# Nanobody substitutions against a CMP/dCMP-type deaminase domain

The binder covers a compact patch of its target, a CMP/dCMP-type deaminase domain-containing protein. The patch comprises the start of the chain, the helix that follows, and two strands joined by a short loop, so it offers both hydrophobic side chains and exposed backbone groups. All structures and outcomes here are computational predictions, untested by experiment.

Target sequence: MITVLSDAAWGARENAHLHGKTAVGAAALSAQGNMYSGCNVEHRFRAHDVHAEVNALTSMTAAGDGPAVAIVIAAARERFTPCGSCLDWIFELGGPDCLVSFQGQPGGPVETLRADELMPHYPC

Starting nanobody (VHH) sequence: EVQLVESGGGLVQPGGSLRLSCAASGFTFSHSVMSWVRQAPGKGLEWIGRIFSDGFVIYNPSLKSLVTISRDNSKNTLYLQMNSLRAEDTATYYCARYDIVRNEYDYWGQGTTVTVSS

Modelled complex:
């Protein structure tokens, strides 16, 4: 399962719309076994950026699907974990048990944690 | 040509168990995402679960405790184990290949019929 999500996340990353330099891809797996990918879409006013995680998760919601049971995040960085805002969205659309995986290069090692391991005191 | 051939259906008593098989050919089964789907008489399709190439399974939550999906990539075979069968499990059971990129089924078997009756 991780390889399929990883490939999709790296593929979606190629479509990133950037004002900065960091392209990010994400792919979410729903509880119905469907996959939704996304990339970061940056705004000239950077406070309005859409992150890859949110793009993938909201695409799932727009399809009438969910919750997410896993998400893979792909970026060319040593360790790219979701920011607090993206973790908040992962709790909302996935839940505390959602698997969150990070990969720094295609075919490279994948680190996986549950959402509640990344944010142990998240309310609800 | 992609072919999916289900077998193992038949008549079973309530509370009984049954194992269905799906023989696959014409594609690289070991890289595929596969699914079991059923259709009770007069009803729509109900997905049972989806199995990834590595054996990870996502189940329909309403069926999760009743079924086990497995695969043997060396034999190009998909399995469905059903236990504690009830009359409402009477259906035609289909093996299907799932296109995870498109989120849709692209090939179906002919189905095998399971009847749960006294």

Residues are numbered sequentially along each chain, not by an antibody scheme. Each design makes one substitution in the parent, the best binder sequence up to that point.

## CDR2 at the target's N-terminus and short loop

D54V replaces the binder's Asp54, which hydrogen-bonds to the backbone of target Met1. The design scores below the parent and is set aside. It has no reliable pose, so its new contacts are unknown. A valine side chain cannot form hydrogen bonds, which may explain the drop.

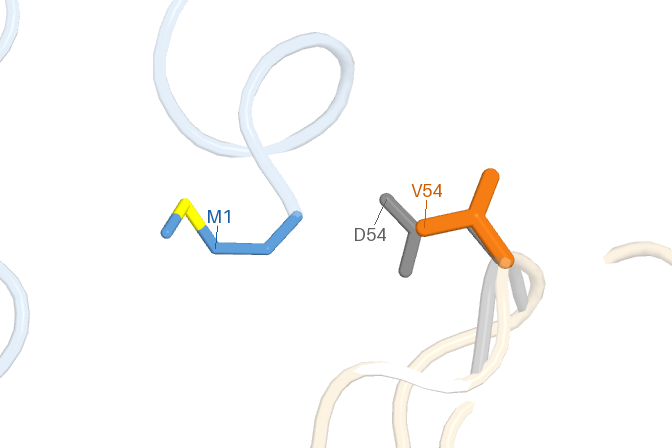
D54V overlaid on the parent's pose near target Met1, with the old side chain in gray, the new one in orange and the target residue in blue. Dashes in these pictures mark polar contacts in a single prediction; the text goes by what most predictions agree on, which may be fewer bonds.

R50N shortens the binder's Arg50. In the parent, this arginine hydrogen-bonds to the backbone of target Gln32 and Gly33, lies against Gly33, and also bonds to target Asn34. The substitution is predicted to impair binding, so the parent stays. The variant's placement is uncertain; asparagine is polar, but probably too short to reach the same partners.

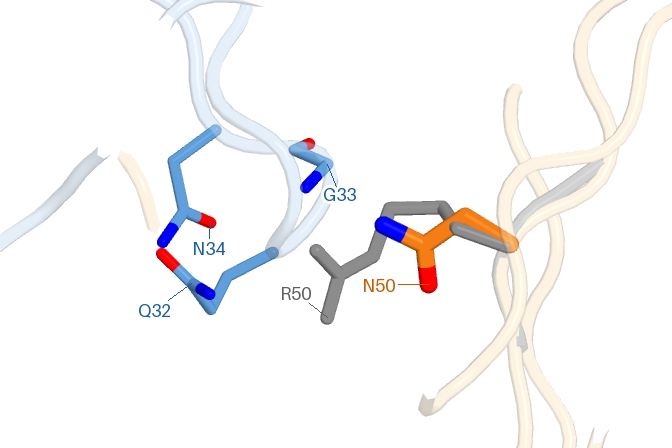
R50N on the parent's pose, with target Gln32, Gly33 and Asn34.

R50T puts a small, branched alcohol in place of the same loop-binding arginine. This design ranks lower and is dropped. No dependable binding arrangement emerges, and a single hydroxyl close to the backbone seems a poor replacement for a long side chain with several hydrogen-bond donors.

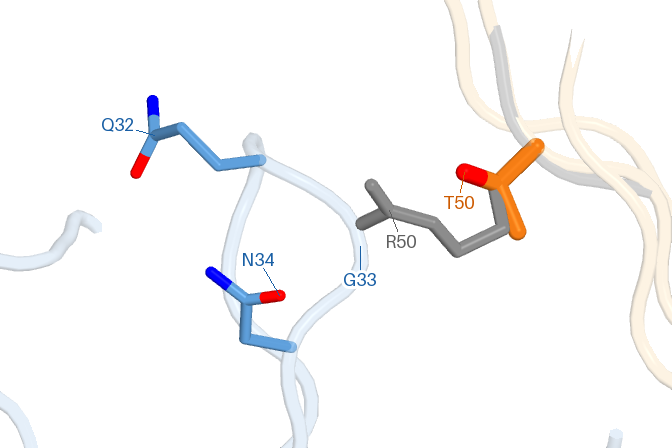
R50T superimposed on the parent beside target Gln32, Gly33 and Asn34.

D54I exchanges the aspartate bonded to target Met1 for isoleucine. Predicted binding is reduced, and Asp54 is retained. The model cannot place this variant with confidence. Together with valine, it suggests that hydrophobic bulk does not make up for the polar contact, even next to a methionine.

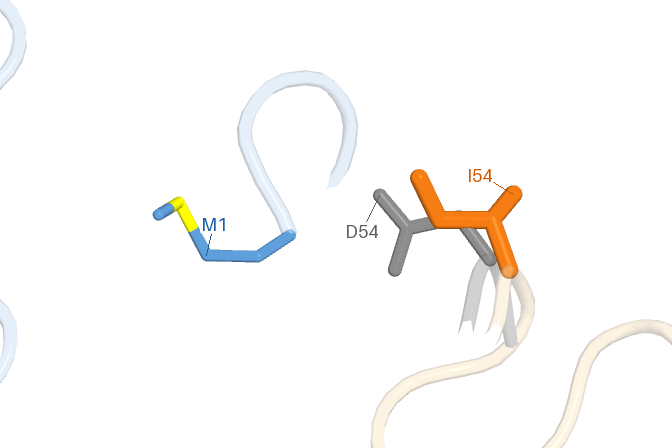
D54I on the parent's pose, next to target Met1.

R50A trims the side chain that spans target Gln32 to Asn34 down to a methyl group. The substitution is expected to hurt and is not kept. The pose becomes uncertain, plausibly because alanine supplies neither the hydrogen bonds nor the surface that covers target Gly33.

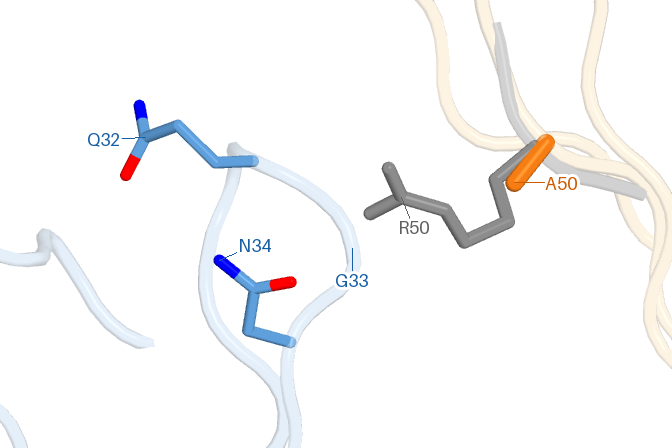
R50A overlaid on the parent, with target Gln32, Gly33 and Asn34.

F52Q changes the binder's Phe52, whose ring rests against target Met1, Val4 and Leu29. The result scores below the parent, which stands. Its contacts cannot be assigned reliably, but those three target side chains are nonpolar, and a flexible amide likely suits them less well than a phenyl ring.

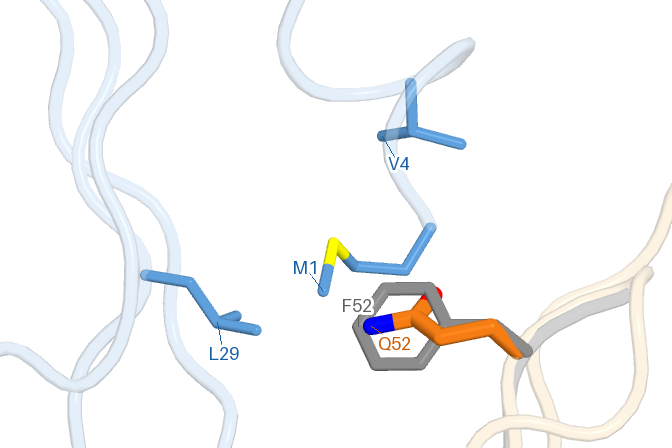
F52Q on the parent's pose among target Met1, Val4 and Leu29.

R50Y places an aromatic ring where arginine covers target Gly33 and bonds to the loop backbone. It ranks lower, so Arg50 remains. There is no trustworthy pose to inspect. Tyrosine has size and a hydroxyl, but it may lack the flexibility or the multiple donors that this site appears to need.

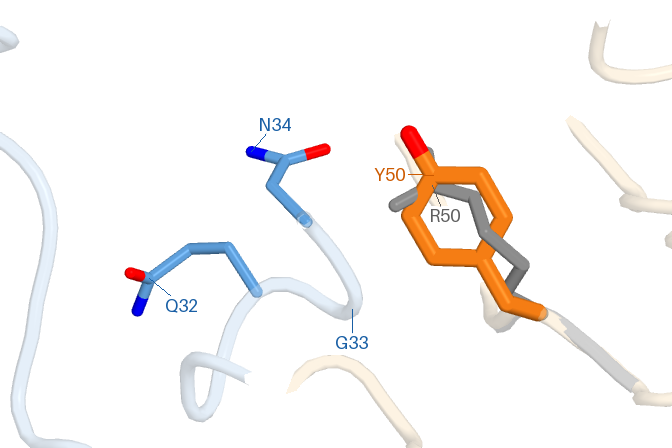
R50Y superimposed on the parent near target Gln32, Gly33 and Asn34.

## CDR3 and CDR2 around target Asn34 and Met35

V101Y enlarges the binder's Val101, a CDR3 residue that only grazes target Met35. The substitution is predicted to improve binding, and this design becomes the parent. Tyr101 now lies firmly against Met35. The larger side chain probably fills space that valine leaves open, and aromatic rings generally pair well with methionine.

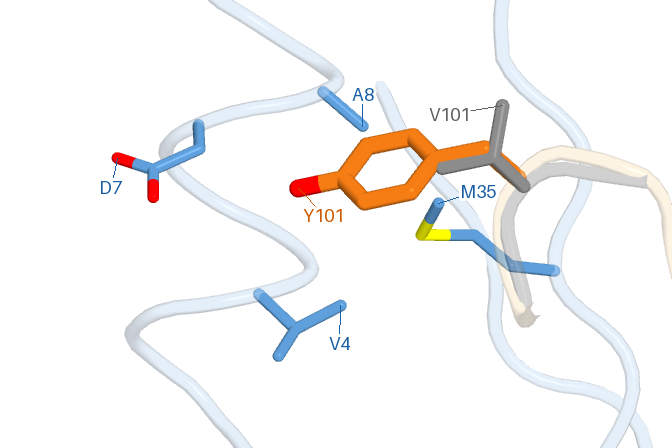
V101Y with target Val4, Asp7, Ala8 and Met35.

R50L, made with Tyr101 in place, swaps leucine for the arginine bonded to target Gln32, Gly33 and Asn34. The design scores far below the parent and is discarded. Its position on the target is unresolved. Leucine resembles the hydrocarbon stem of arginine, so the loss points to a role for the charged, hydrogen-bonding tip.

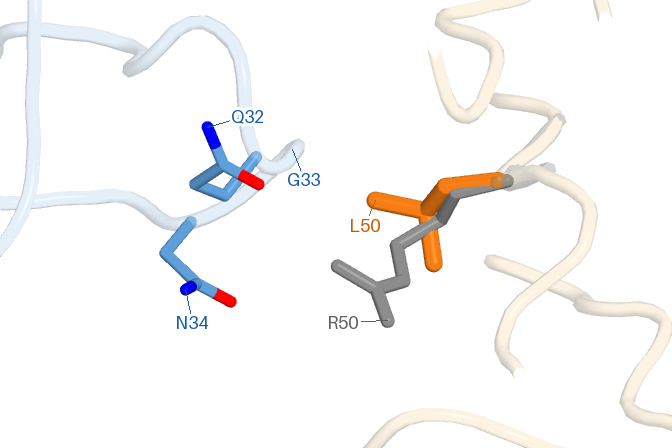
R50L on the parent's pose, with target Gln32, Gly33 and Asn34.

Y98E replaces the binder's Tyr98, a CDR3 residue that hydrogen-bonds to target Asn34. Predicted binding is sharply reduced, so the tyrosine stays. The model finds no convincing pose. Glutamate can accept hydrogen bonds, but its shorter reach, missing ring or negative charge could each be costly here.

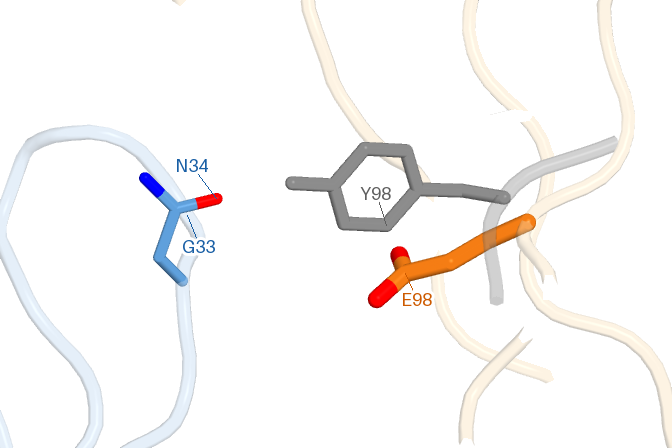
Y98E overlaid on the parent beside target Gly33 and Asn34.

I100L moves the branch point of the binder's Ile100, which contacts target Val4, Asn34 and Met35. The design ranks higher and is carried forward, now holding both Leu100 and Tyr101. Leucine touches the same three residues. Elsewhere, binder Tyr101 gains contact with target Ala8, and binder Phe52 regains the contact with target Val4 seen in the starting design. The altered shape may let neighboring side chains settle closer to the helix.

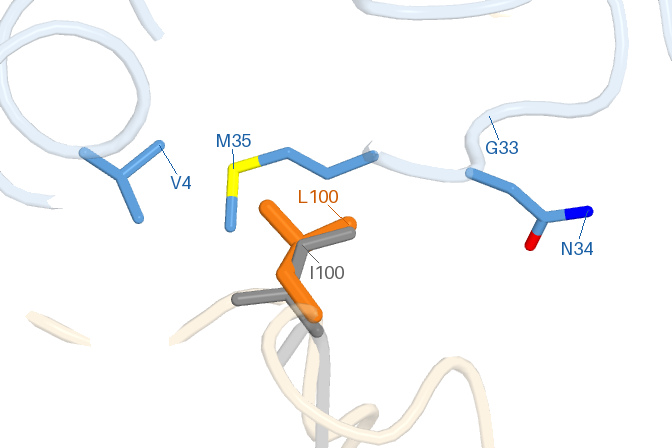
I100L with target Val4, Gly33, Asn34 and Met35.

## Contacts across the target's helix, loop and strands

S53P alters the binder's Ser53, a CDR2 residue with no consistent target contact. This substitution is expected to help, and it joins Leu100 and Tyr101 in the parent. Pro53 sits against target Val4, while binder Leu100 loses its contact with that residue. Proline offers a nonpolar surface and may also stiffen the loop between binder Phe52 and Asp54, though the exchange of contacts alone does not explain the gain.

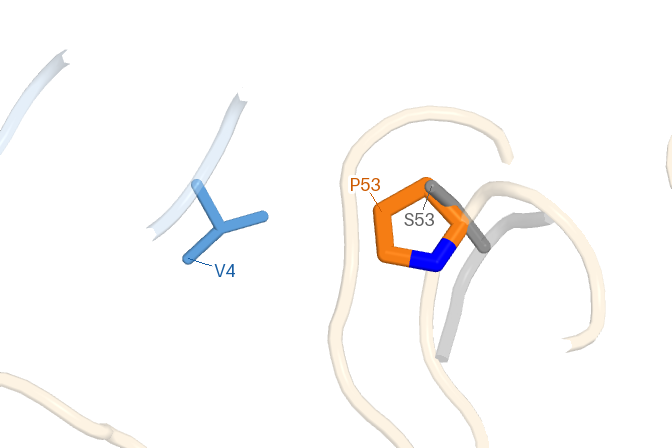
S53P beside target Val4.

R50L is now made in this parent, where Arg50 hydrogen-bonds only to the backbone of target Gln32 and still covers Gly33. The design ranks far lower and is not adopted. Once more, the leucine variant has no reliable placement. Arginine appears to matter even when fewer of its hydrogen bonds show in the model.

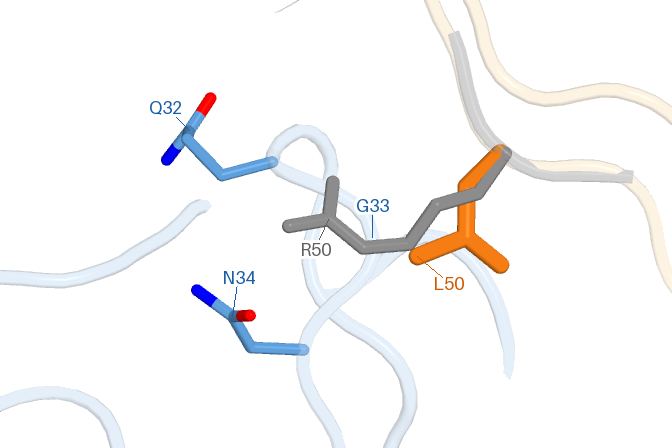
R50L superimposed on the parent's pose, with target Gln32, Gly33 and Asn34.

N103T changes the binder's Asn103, a CDR3 residue that leans on target Asn34 and hydrogen-bonds to the backbone of target Met35. It is predicted to impair binding greatly, and the parent is kept. Thr103 still touches Asn34, but the backbone bond is gone. The likely cause is that threonine's hydroxyl cannot reproduce the reach and geometry of the amide at the strand.

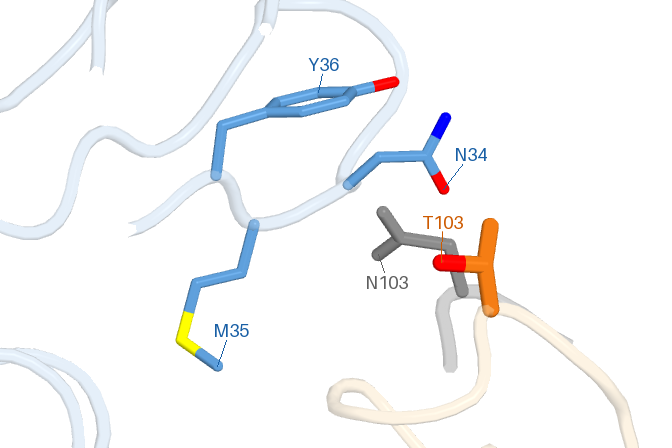
N103T with target Asn34, Met35 and Tyr36.

F52W enlarges the binder ring that contacts target Met1, Val4 and Leu29. The design scores far below the parent, so Phe52 is retained. No well-defined pose is predicted. The indole may be too large for the space, and alongside the glutamine result this suggests that both nonpolar character and size matter.

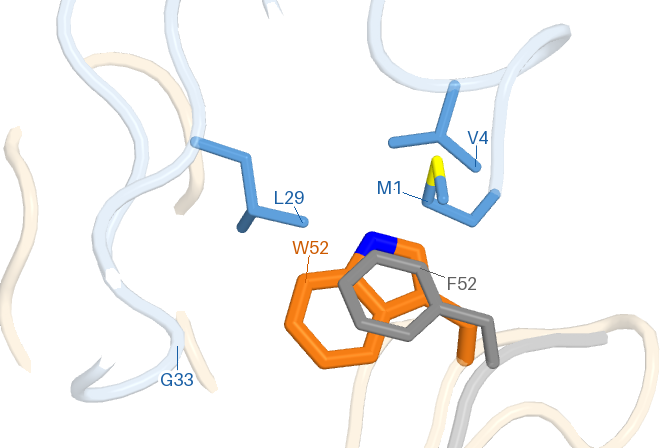
F52W on the parent's pose among target Met1, Val4, Leu29 and Gly33.

## The whole interface

The best design carries V101Y, I100L and S53P. It ranks far higher than the starting nanobody, and its interface is predicted with confidence.

Final sequence: EVQLVESGGGLVQPGGSLRLSCAASGFTFSHSVMSWVRQAPGKGLEWIGRIFPDGFVIYNPSLKSLVTISRDNSKNTLYLQMNSLRAEDTATYYCARYDLYRNEYDYWGQGTTVTVSS

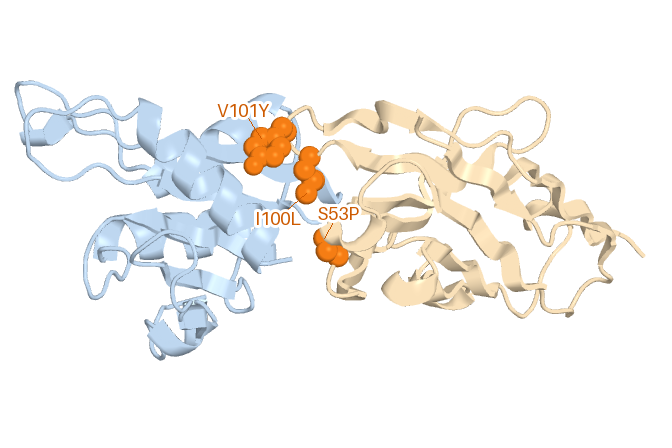
The final complex, with the target in pale blue, the binder in pale orange and the side chains from S53P, I100L and V101Y as orange spheres.

The predictions favor a binder that meets the target's backbone with polar side chains of suitable reach: Arg50 at target Gln32, Asp54 at target Met1 and Asn103 at target Met35. Binder Tyr98 adds a hydrogen bond to target Asn34.

Around these bonds, they favor closely fitted packing. That means Phe52 on target Met1, Val4 and Leu29, Pro53 on target Val4, Leu100 on target Asn34 and Met35, and a large aromatic such as Tyr101 on target Ala8 and Met35. Binder Trp47, Phe56 and Ile58 also contact the target, but no design tests their importance.

The predictions argue against replacing binder Arg50 with small, polar, aliphatic or aromatic neutral residues, and against branched hydrophobic residues at position 54. They also disfavor glutamate at 98, threonine at 103, and either an amide or a larger ring at 52. Overall, they favor keeping the hydrogen-bonding side chains and refining the packing near target Val4, Ala8 and Met35.